The target was the MPN domain of UPF0758 protein CBUD_1789 from Coxiella burnetii.

Target sequence: QLGCTQDAQQLLYAQLRHHESEVFACLFLDNRHRIIQFEKLFYGSINQASVHPREIIKRALYHNSAALIVAHNHPSGVPDPSQADRAATTHLKEALALIDVRLLDHIIIGDRNSFSFAESGLL

Starting antibody Fv, with heavy (HC) and light (LC) chains each numbered sequentially: VH: QVQLVQSGAEVKKPGASVKVSCKGSGYTFTDSIVHWVRQAPGQRLEWIGEIDPEDGETKYNQKFKGRVTLTVDISASTAYMELSSLRSEDTAVYYCARDKLNSLFKSKEDIWGQGTLVTVSS VL: DVVMTQSPLSLPVTPGEPASISCRSSQSEDDDTPPIILNWYLQKPGQSPQLLIYGAAVRDSGVPDRFSGSGSGTDFTLKISRVEAEDVGVYYCMQYGQGLSTFGQGTKVEIK

Co-folded model of the target and the binder:
């Protein structure tokens, strides 16, 4: 939903835009898609080998999450998704679906703007 | 139009109970958590608690736990706050408010009831 | 328990001039603590509170752009760039965290 995406983009932009290396983070959400918790989980280059669905699933279950929004920053300032970003997103969505957790969006934070997988039809 | 309409003013004696109603209209009642907030004369706003109309789940400010009960009647689109063992310091205007729809942030009360004055005096 | 402290508590202003209200949370900030969720409300004389700003900086719909919010961590500010007569009332910040909503003391804005 539009208001939910705008809230997520604002929060994630404020939390991630100042990191000098890539940081992968999760917003853990309840059944009404409201924030339970925000965690920064992985540091360094983000790809399918460094984004670990097992670890994300552990945290999602710990928080009793119904849904997640995930995010990372691009220190280059350009928020366009790479092929690695797309592959990691698809993999994570499939893994979360097995435990009935919806991946609502993947948001990439650049210098002045962000990219939403959901708004772009890629999710 | 979206609105919350509360029951009228009440005068109670110490030790009594009061039940304030809050009827929602113009939106799907079960889509939004209902909050209760009070304001004693000249004092700050004070959060009492919340209820999720979909499943009846409640959360209470510990200051009021044991004396306050929040309930809903979904068929009437109405939330209720009952406060028992009333004291003179419970004299306040009591508000209901709903969470803003379509937002990630909790406790974003975008629509408030008109308030219900409860006076506790001997 | 979290305490929200507003400053100033009383703010007489001349119409057309700017106003600034600060709000500080007693909640400690560290890497494992969720971001503080902070809202601003205006309660005009004789009225129910109304939401102005949520998420520290986002204006609710219909709120004039002379209102702006900023801040992060434990320190937040509401600014009114040009105060108008209709802006009179008590401004409250409110933080949600740990399953509780906590309001500041209020800042009474008056025309002098």
């Amino acid at each position: 939903q539009l208001g939910c995406t705008q809230d997520a983009q604002q929060l994630l932009y404020a939390q991630l835009r100042h990191h000098e290396s890539e940081v992968f983070a999760c917003l853990f959400l309840d059944n009404r898609h409201r924030i339970i918790q925000f965690e920064k989980l992985f540091y360094g280059s983000i790809n399918q080998a460094s984004v670990h669905p097992r670890e994300i699933i552990k945290r999602a279950l710990y928080h009793n999450s119904a849904a997640l929004i995930v995010a990372h920053n691009h220190p280059s300032g350009v928020p366009d998704p790479s092929q690695a970003d797309r592959a990691a997103t698809t993999h994570l969505k499939e893994a979360l679906a097995l435990i009935d957790v919806r991946l609502l969006d993947h948001i990439i934070i650049g210098d002045r703007n962000s990219f939403s997988f959901a708004e772009s039809g890629l999710l | 139009q979206v609105q919350l309409v509360q029951s009228g003013a009440e005068v109670k004696k110490p030790g009594a109970s009061v039940k304030v109603s809050c009827k929602g209209s113009g939106y799907t009642f079960t889509d939004s958590i209902v909050h209760w907030v009070r304001q004693a004369p000249g004092q700050r706003l004070e959060w009492i608690g919340e209820i999720d109309p979909e499943d009846g789940e409640t959360k209470y400010n510990q200051k009021f736990k044991g004396r306050v009960t929040l309930t809903v009647d979904i068929s009437a689109s109405t939330a209720y706050m009952e406060l028992s063992s009333l004291r003179s310091e419970d004299t306040a205007v009591y508000y209901c408010a709903r969470d803003k729809l379509n937002s990630l942030f909790k406790s974003k009360e975008d629509i408030w009831g008109q308030g219900t004055l409860v006076t506790v005096s001997s | 328990d979290v305490v929200m402290t507003q400053s100033p508590l009383s703010l007489p202003v001349t119409p057309g001039e700017p106003a600034s209200i600060s709000c500080r949370s007693s909640q400690s900030e560290d890497d494992d603590t969720p971001p503080i969720i902070l809202n601003w409300y205006l309660q005009k004389p004789g009225q129910s509170p109304q939401l102005l700003i949520y998420g520290a900086a986002v204006r609710d719909s219909g709120v004039p752009d002379r209102f702006s919010g900023s801040g992060s961590g434990t320190d937040f500010t509401l600014k009114i760039s040009r105060v108008e007569a209709e802006d009179v009332g008590v401004y409250y910040c409110m933080q949600y965290g740990q399953g509780l909503s906590t309001f500041g003391q209020g800042t009474k804005v008056e025309i002098k």

All structures and binding effects described here were predicted by computation, and none was measured experimentally.

Round 1 combined HC I33Y with LC Y54R. HC I33, in CDR-H1, rested against target R34, while framework residue LC Y54 grazed target D7. The variant ranked lower than the starting design, which remained the baseline. It could not be placed reliably on the target, so no contacts explained the decline.

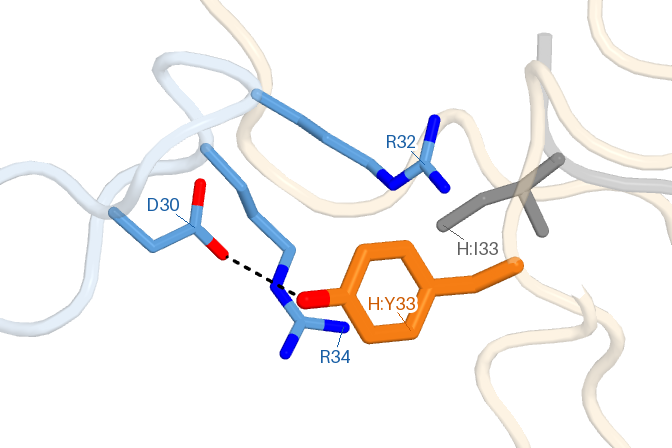
HC I33Y near target D30, R32 and R34, with the old side chain in gray, the new one in orange and target residues in blue. These views use one predicted model apiece and draw its polar contacts as dashes; the text goes by what most predictions agree on, which may be fewer bonds.

Round 2 paired HC K106L with LC A57T. HC K106, in CDR-H3, formed a salt bridge with target D30 and lay against target R34; LC A57, in CDR-L2, had no stable contact. Predicted affinity decreased, and the binding geometry was uncertain. Leucine cannot form the salt bridge, but neither edit could be singled out.

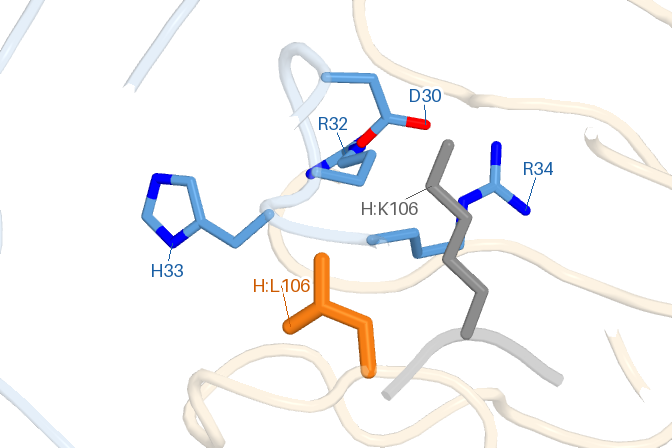
HC K106L near target D30, R32, H33 and R34, with the old binder superimposed on the new pose.

Round 3 introduced LC P35F in CDR-L1, where the proline touched target F38. Predicted affinity was much higher, and this variant became the baseline. The phenylalanine reached target L11, Q15, I35 and F38, probably covering a largely hydrophobic patch that proline was too small to fill. Elsewhere, HC E50 gained a salt bridge to target R34, and HC K108 lost one to target D7.

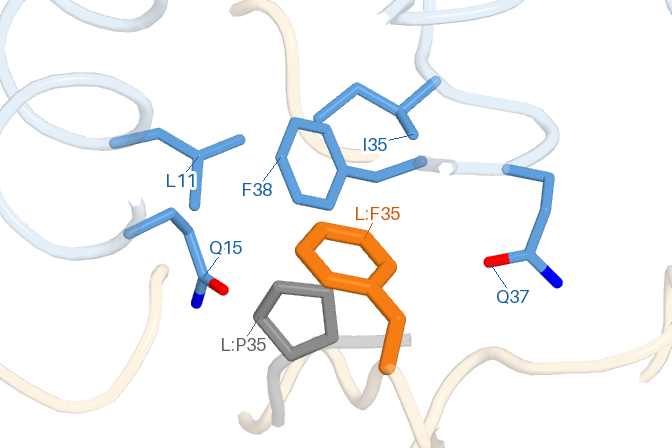
LC P35F with target L11, Q15, I35, Q37 and F38.

Round 4 tested HC K100P in CDR-H3 and LC V58I in CDR-L2. The lysine had no persistent contact, and the valine only brushed target Q10. The pair ranked lower and was dropped. Isoleucine packed against target D7 and Q10, but the binder shifted, and HC L101 lost its packing on target R32 and R34. Such losses may have outweighed the gain.

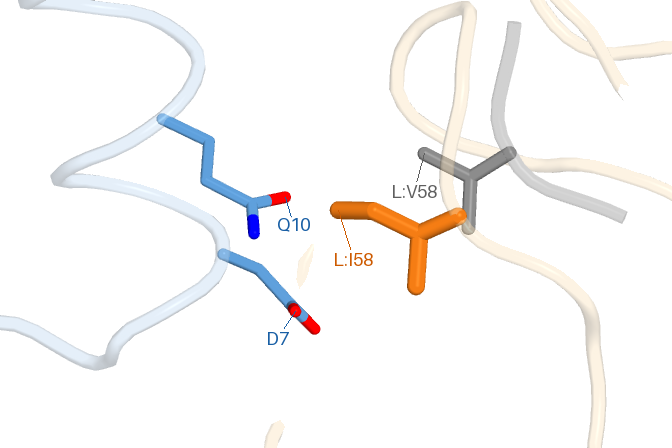
LC V58I beside target D7 and Q10.

In round 5, HC N102Y replaced a CDR-H3 asparagine that lightly touched target G3 and D7. Predicted affinity was probably lower, and the baseline stood. The tyrosine made a backbone hydrogen bond with target C4, which needs no aromatic ring, while HC L101 again withdrew from target R32 and R34.

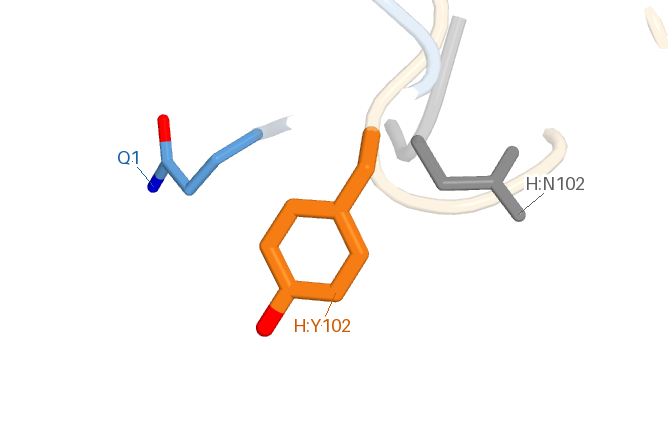
HC N102Y near target Q1.

Round 6 combined HC N102Y with LC V58I, replacing residues in marginal contact with target G3 and D7, and with target Q10, respectively. Predicted affinity was essentially unchanged, and neither edit was kept. Tyrosine contacted target Q1 and C4, and isoleucine lay against target D7 and Q10. The larger aliphatic side chain may have offset a cost of the tyrosine.

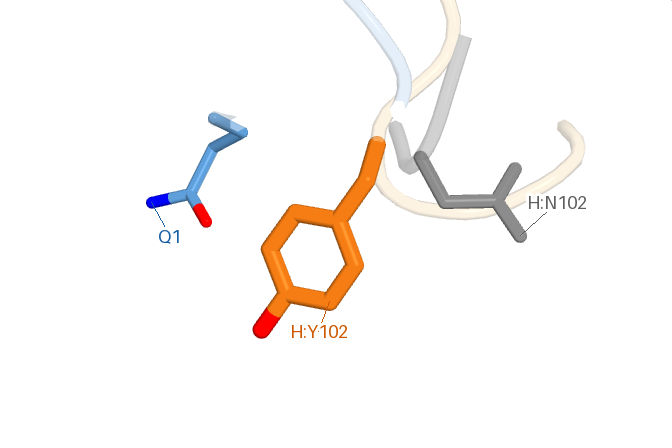
HC N102Y and target Q1 in the double variant.

Round 7 made two CDR-H3 edits, HC D99E and HC F105V. The aspartate formed a salt bridge with target R34, and the phenylalanine covered target D7 and I35. The variant ranked level with the baseline and was not retained. Glutamate preserved the bridge, whereas valine made no stable contact. New packing on target R32 and R34 by other HC residues may have compensated.

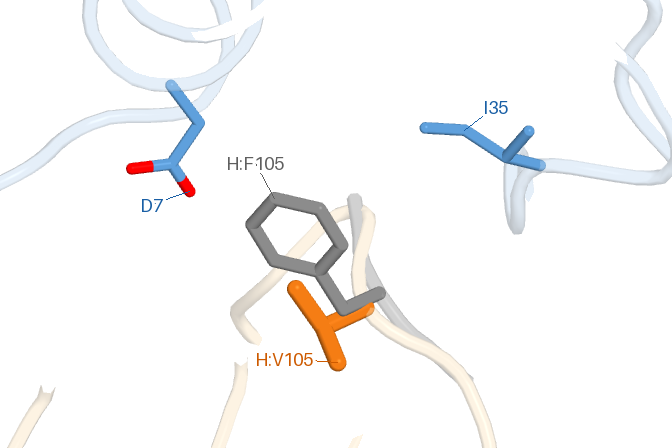
HC F105V with target D7 and I35.

Round 8 joined HC I33T to LC G97S. The isoleucine now only skimmed target R32 and R34, and the CDR-L3 glycine had no lasting contact. Predicted affinity probably decreased, so the baseline was kept. Neither new residue engaged the target. Any cost was likely indirect, perhaps through the lost salt bridge between HC E50 and target R34.

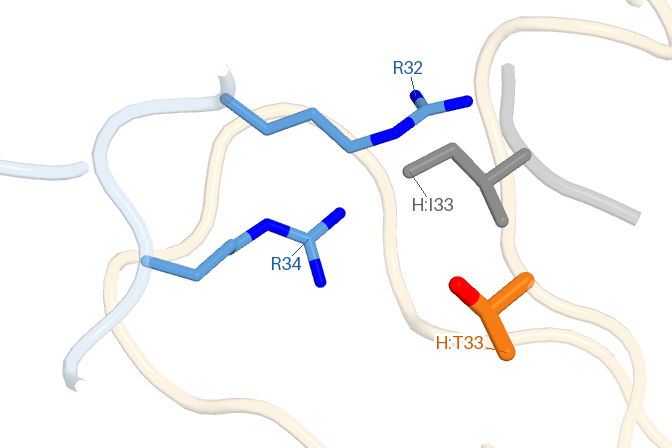
HC I33T near target R32 and R34.

Round 9 tested HC D52E and LC F35W. The CDR-H2 aspartate was ion-paired with target R32, and the phenylalanine contacted target L11, Q15, I35 and F38. The ranking was about the same, leaving the baseline in place. In a shifted pose, glutamate kept the salt bridge, while tryptophan packed on target L11 and F38 and made a backbone hydrogen bond to target Q37. Both sites appeared to tolerate a larger residue of similar chemistry.

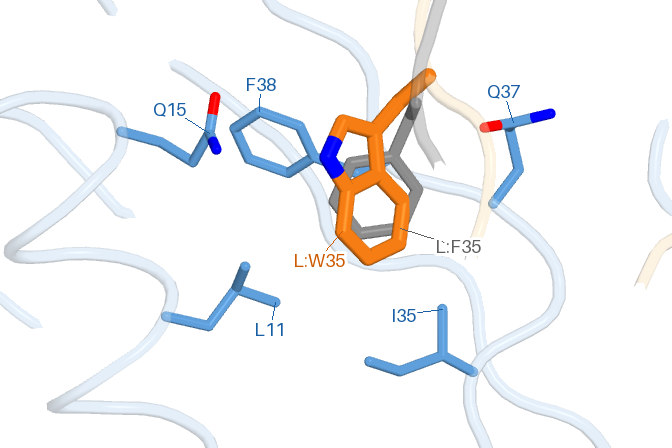
LC F35W with target L11, Q15, I35, Q37 and F38.

Round 10 introduced HC D31S in CDR-H1, where the aspartate just reached target R32. Predicted affinity held steady, and the edit was not carried forward. Serine made similarly faint contact, suggesting that an acid near this arginine contributed little without a salt bridge.

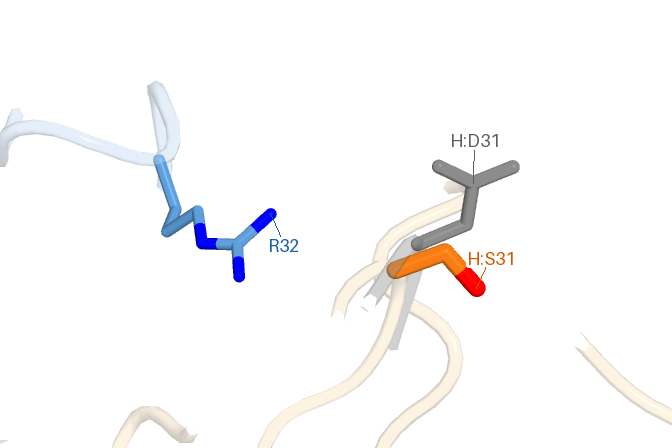
HC D31S beside target R32.

Round 11 paired HC K100P with LC G97T, at two positions lacking stable target contacts. Predicted affinity increased greatly, and both edits entered the baseline. Neither new residue engaged the target, but HC S103 and HC F105 gained backbone hydrogen bonds to target R34, and HC F105 reached target L11. Proline restricts the backbone, so the pair may have favored a better-fitting CDR-H3 shape. Proline alone could not be credited, particularly as it had ranked lower alongside LC V58I.

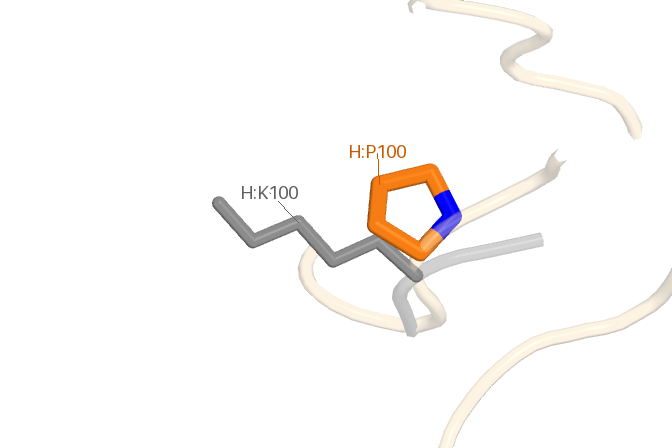
HC K100P, with no target residue close enough to be drawn.

Round 12 combined HC K106Y with LC P34S. The lysine bridged to target D30 and leaned on target R34, while the CDR-L1 proline grazed target Q37. The pair was expected to reduce affinity and was set aside. Tyrosine packed against and hydrogen-bonded to target R34 but lost the salt bridge, and serine made no stable contact. HC L104 and HC F105 also lost packing on target L29 and L11, respectively, so the bulky ring may have disturbed its neighbors.

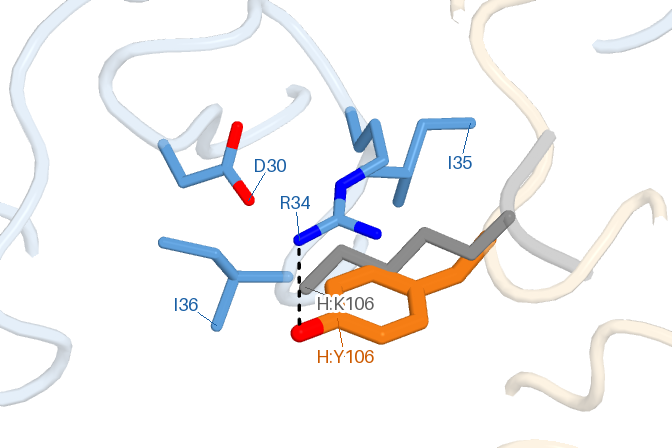
HC K106Y with target D30, R34, I35 and I36.

Round 13 made HC L104T and HC S107E in CDR-H3. The leucine nestled among target D7, A8, L29 and I35, with backbone hydrogen bonds to target D7 and I35; the serine brushed target R34. The variant ranked far lower than the baseline. The binder shifted, threonine retained only packing on target I35, and glutamate hydrogen-bonded to target Q1. A short, polar side chain in a mostly hydrophobic site was the likelier cause, although the edits were not separated.

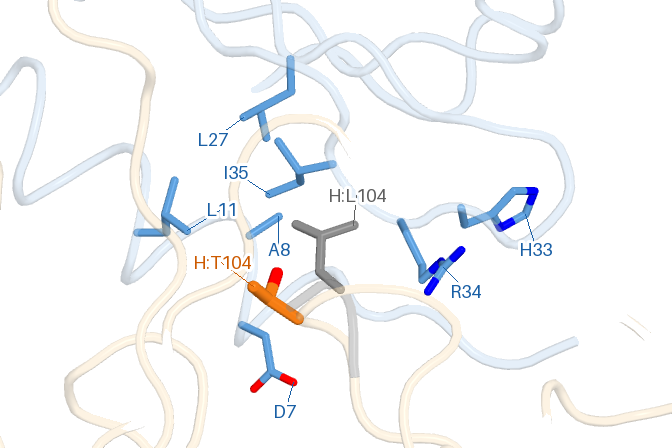
HC L104T among target D7, A8, L11, L27, H33, R34 and I35.

Round 14 tested HC F105V alone. The phenylalanine now packed against target D7, L11 and I35 and made a backbone hydrogen bond to target R34. Predicted affinity was lower, and phenylalanine stayed. Valine kept only the hydrogen bond, presumably being too short to cover that surface. In round 7, HC D99E or the different baseline may have masked this cost.

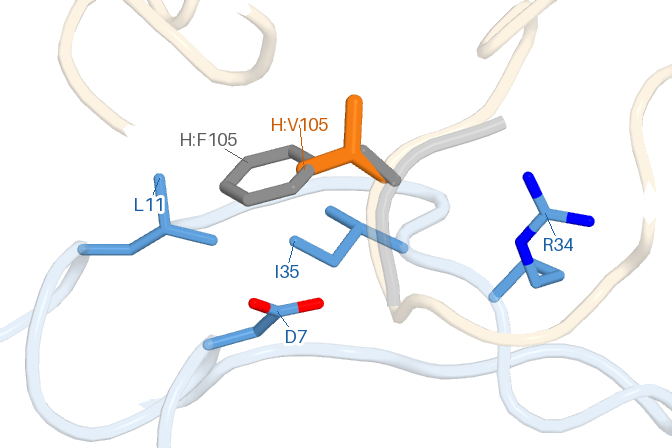
HC F105V with target D7, L11, R34 and I35.

In round 15, LC P34A replaced the proline in glancing contact with target Q37. The variant ranked alongside the baseline and was not adopted. Alanine touched the same residue just as lightly, and LC T33 gained a backbone hydrogen bond to it. The proline ring therefore seemed dispensable.

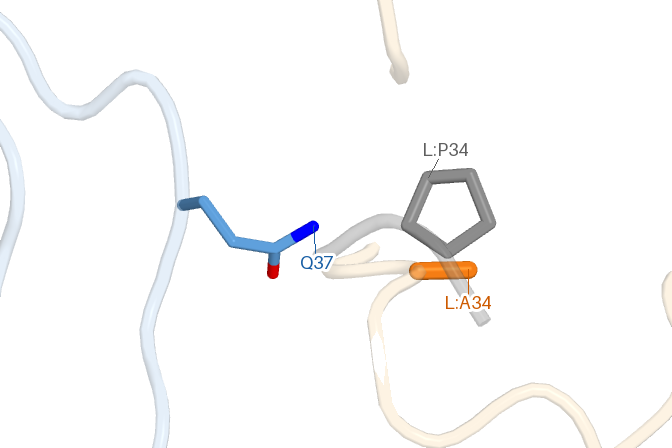
LC P34A beside target Q37.

Round 16 combined HC D99E with HC E109L, both in CDR-H3. The aspartate was salt-bridged to target R34, and HC E109 had no persistent contact. The pair was expected to enhance affinity and was added to the baseline. HC E99 kept the bridge and also packed against the arginine, to which HC E50 regained a salt bridge. The longer acid may have fitted better, although an indirect effect of HC L109, which made no stable contact, could not be excluded.

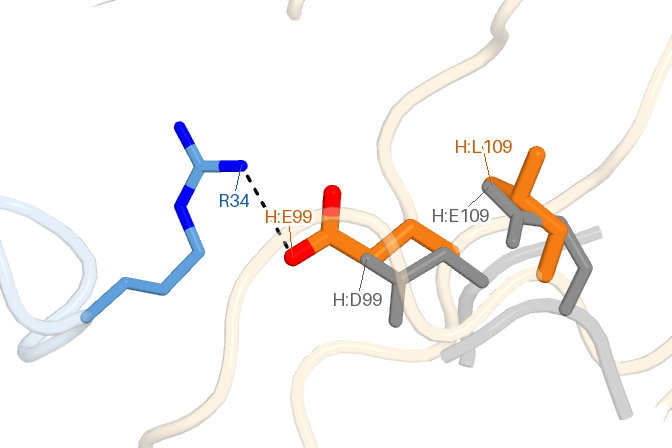
HC D99E and HC E109L with target R34.

Round 17 applied HC N102Y and LC V58I to this baseline. The asparagine skimmed target G3, C4 and D7, and the valine skimmed target Q10. Predicted affinity was comparable, and neither edit was retained. Isoleucine again packed on target D7 and Q10, while tyrosine scarcely reached target Q1. Gains and losses elsewhere, several around target R34, apparently cancelled.

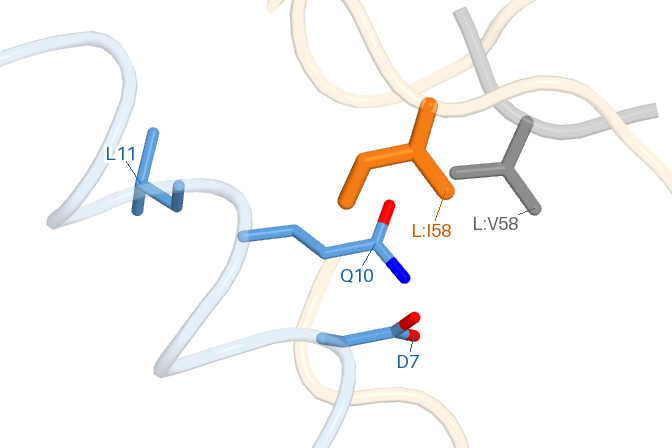
LC V58I near target D7, Q10 and L11.

Round 18 paired HC I33T with HC K106P. The isoleucine lightly touched target R32 and R34; the lysine bridged to target D30 but also lay against the like-charged target R34. The ranking was essentially unchanged, and the baseline stood. Threonine grazed target R34, and proline packed against it. Relief of charge repulsion may have balanced the lost salt bridge, which was evidently not essential here.

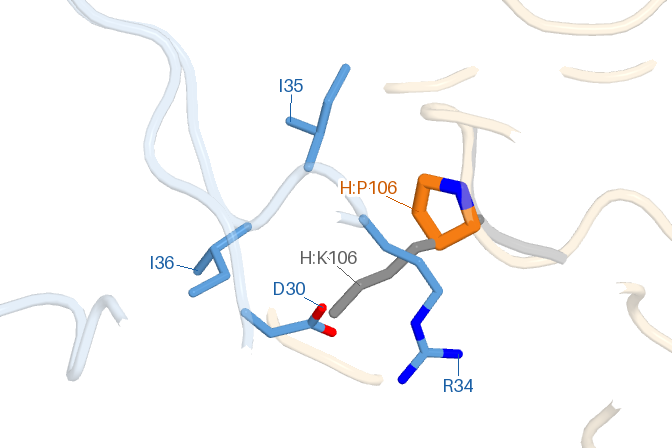
HC K106P with target D30, R34, I35 and I36.

The best design overall came from round 16 and ranked far higher than the start. It carried HC D99E, HC K100P, HC E109L, LC P35F and LC G97T, and its interface was predicted with confidence.

Final sequence: VH: QVQLVQSGAEVKKPGASVKVSCKGSGYTFTDSIVHWVRQAPGQRLEWIGEIDPEDGETKYNQKFKGRVTLTVDISASTAYMELSSLRSEDTAVYYCAREPLNSLFKSKLDIWGQGTLVTVSS VL: DVVMTQSPLSLPVTPGEPASISCRSSQSEDDDTPFIILNWYLQKPGQSPQLLIYGAAVRDSGVPDRFSGSGSGTDFTLKISRVEAEDVGVYYCMQYTQGLSTFGQGTKVEIK

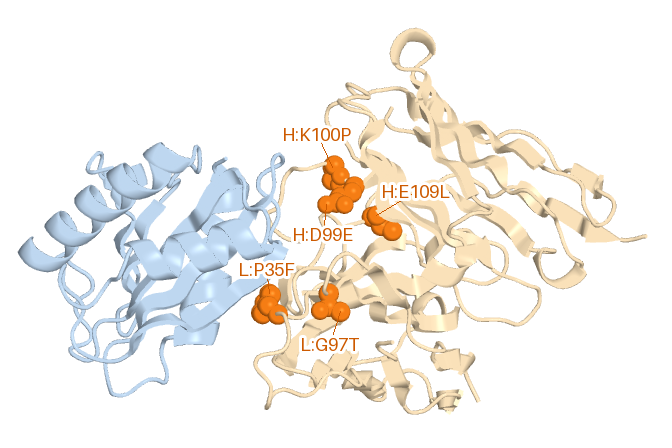
The final complex, with the target in pale blue, the binder in pale orange and side chains that differ from the start as orange spheres.

The predictions favored a binder that covered the hydrophobic surface around target A8, L11, I35 and F38. This called for leucine at HC 104, with its backbone bonded to target I35, phenylalanine at HC 105, and an aromatic residue at LC 35, the only site where a single edit gave a large gain. The favored designs also met the target's arginines with acids: HC D52 and HC E54 at target R32, and HC E50 and HC E99 at target R34. Away from direct contact, HC P100 and LC T97 were favored as a pair, as was HC L109 together with HC E99.

The predictions argued against shrinking HC F105 and, from paired edits, against a small polar residue at HC 104 or leucine or tyrosine at HC 106, where lysine and proline were both accommodated. The substitutions tried at the lightly engaged positions HC 31, HC 33, HC 102, LC 34 and LC 58 offered no predicted advantage, even when they added contacts.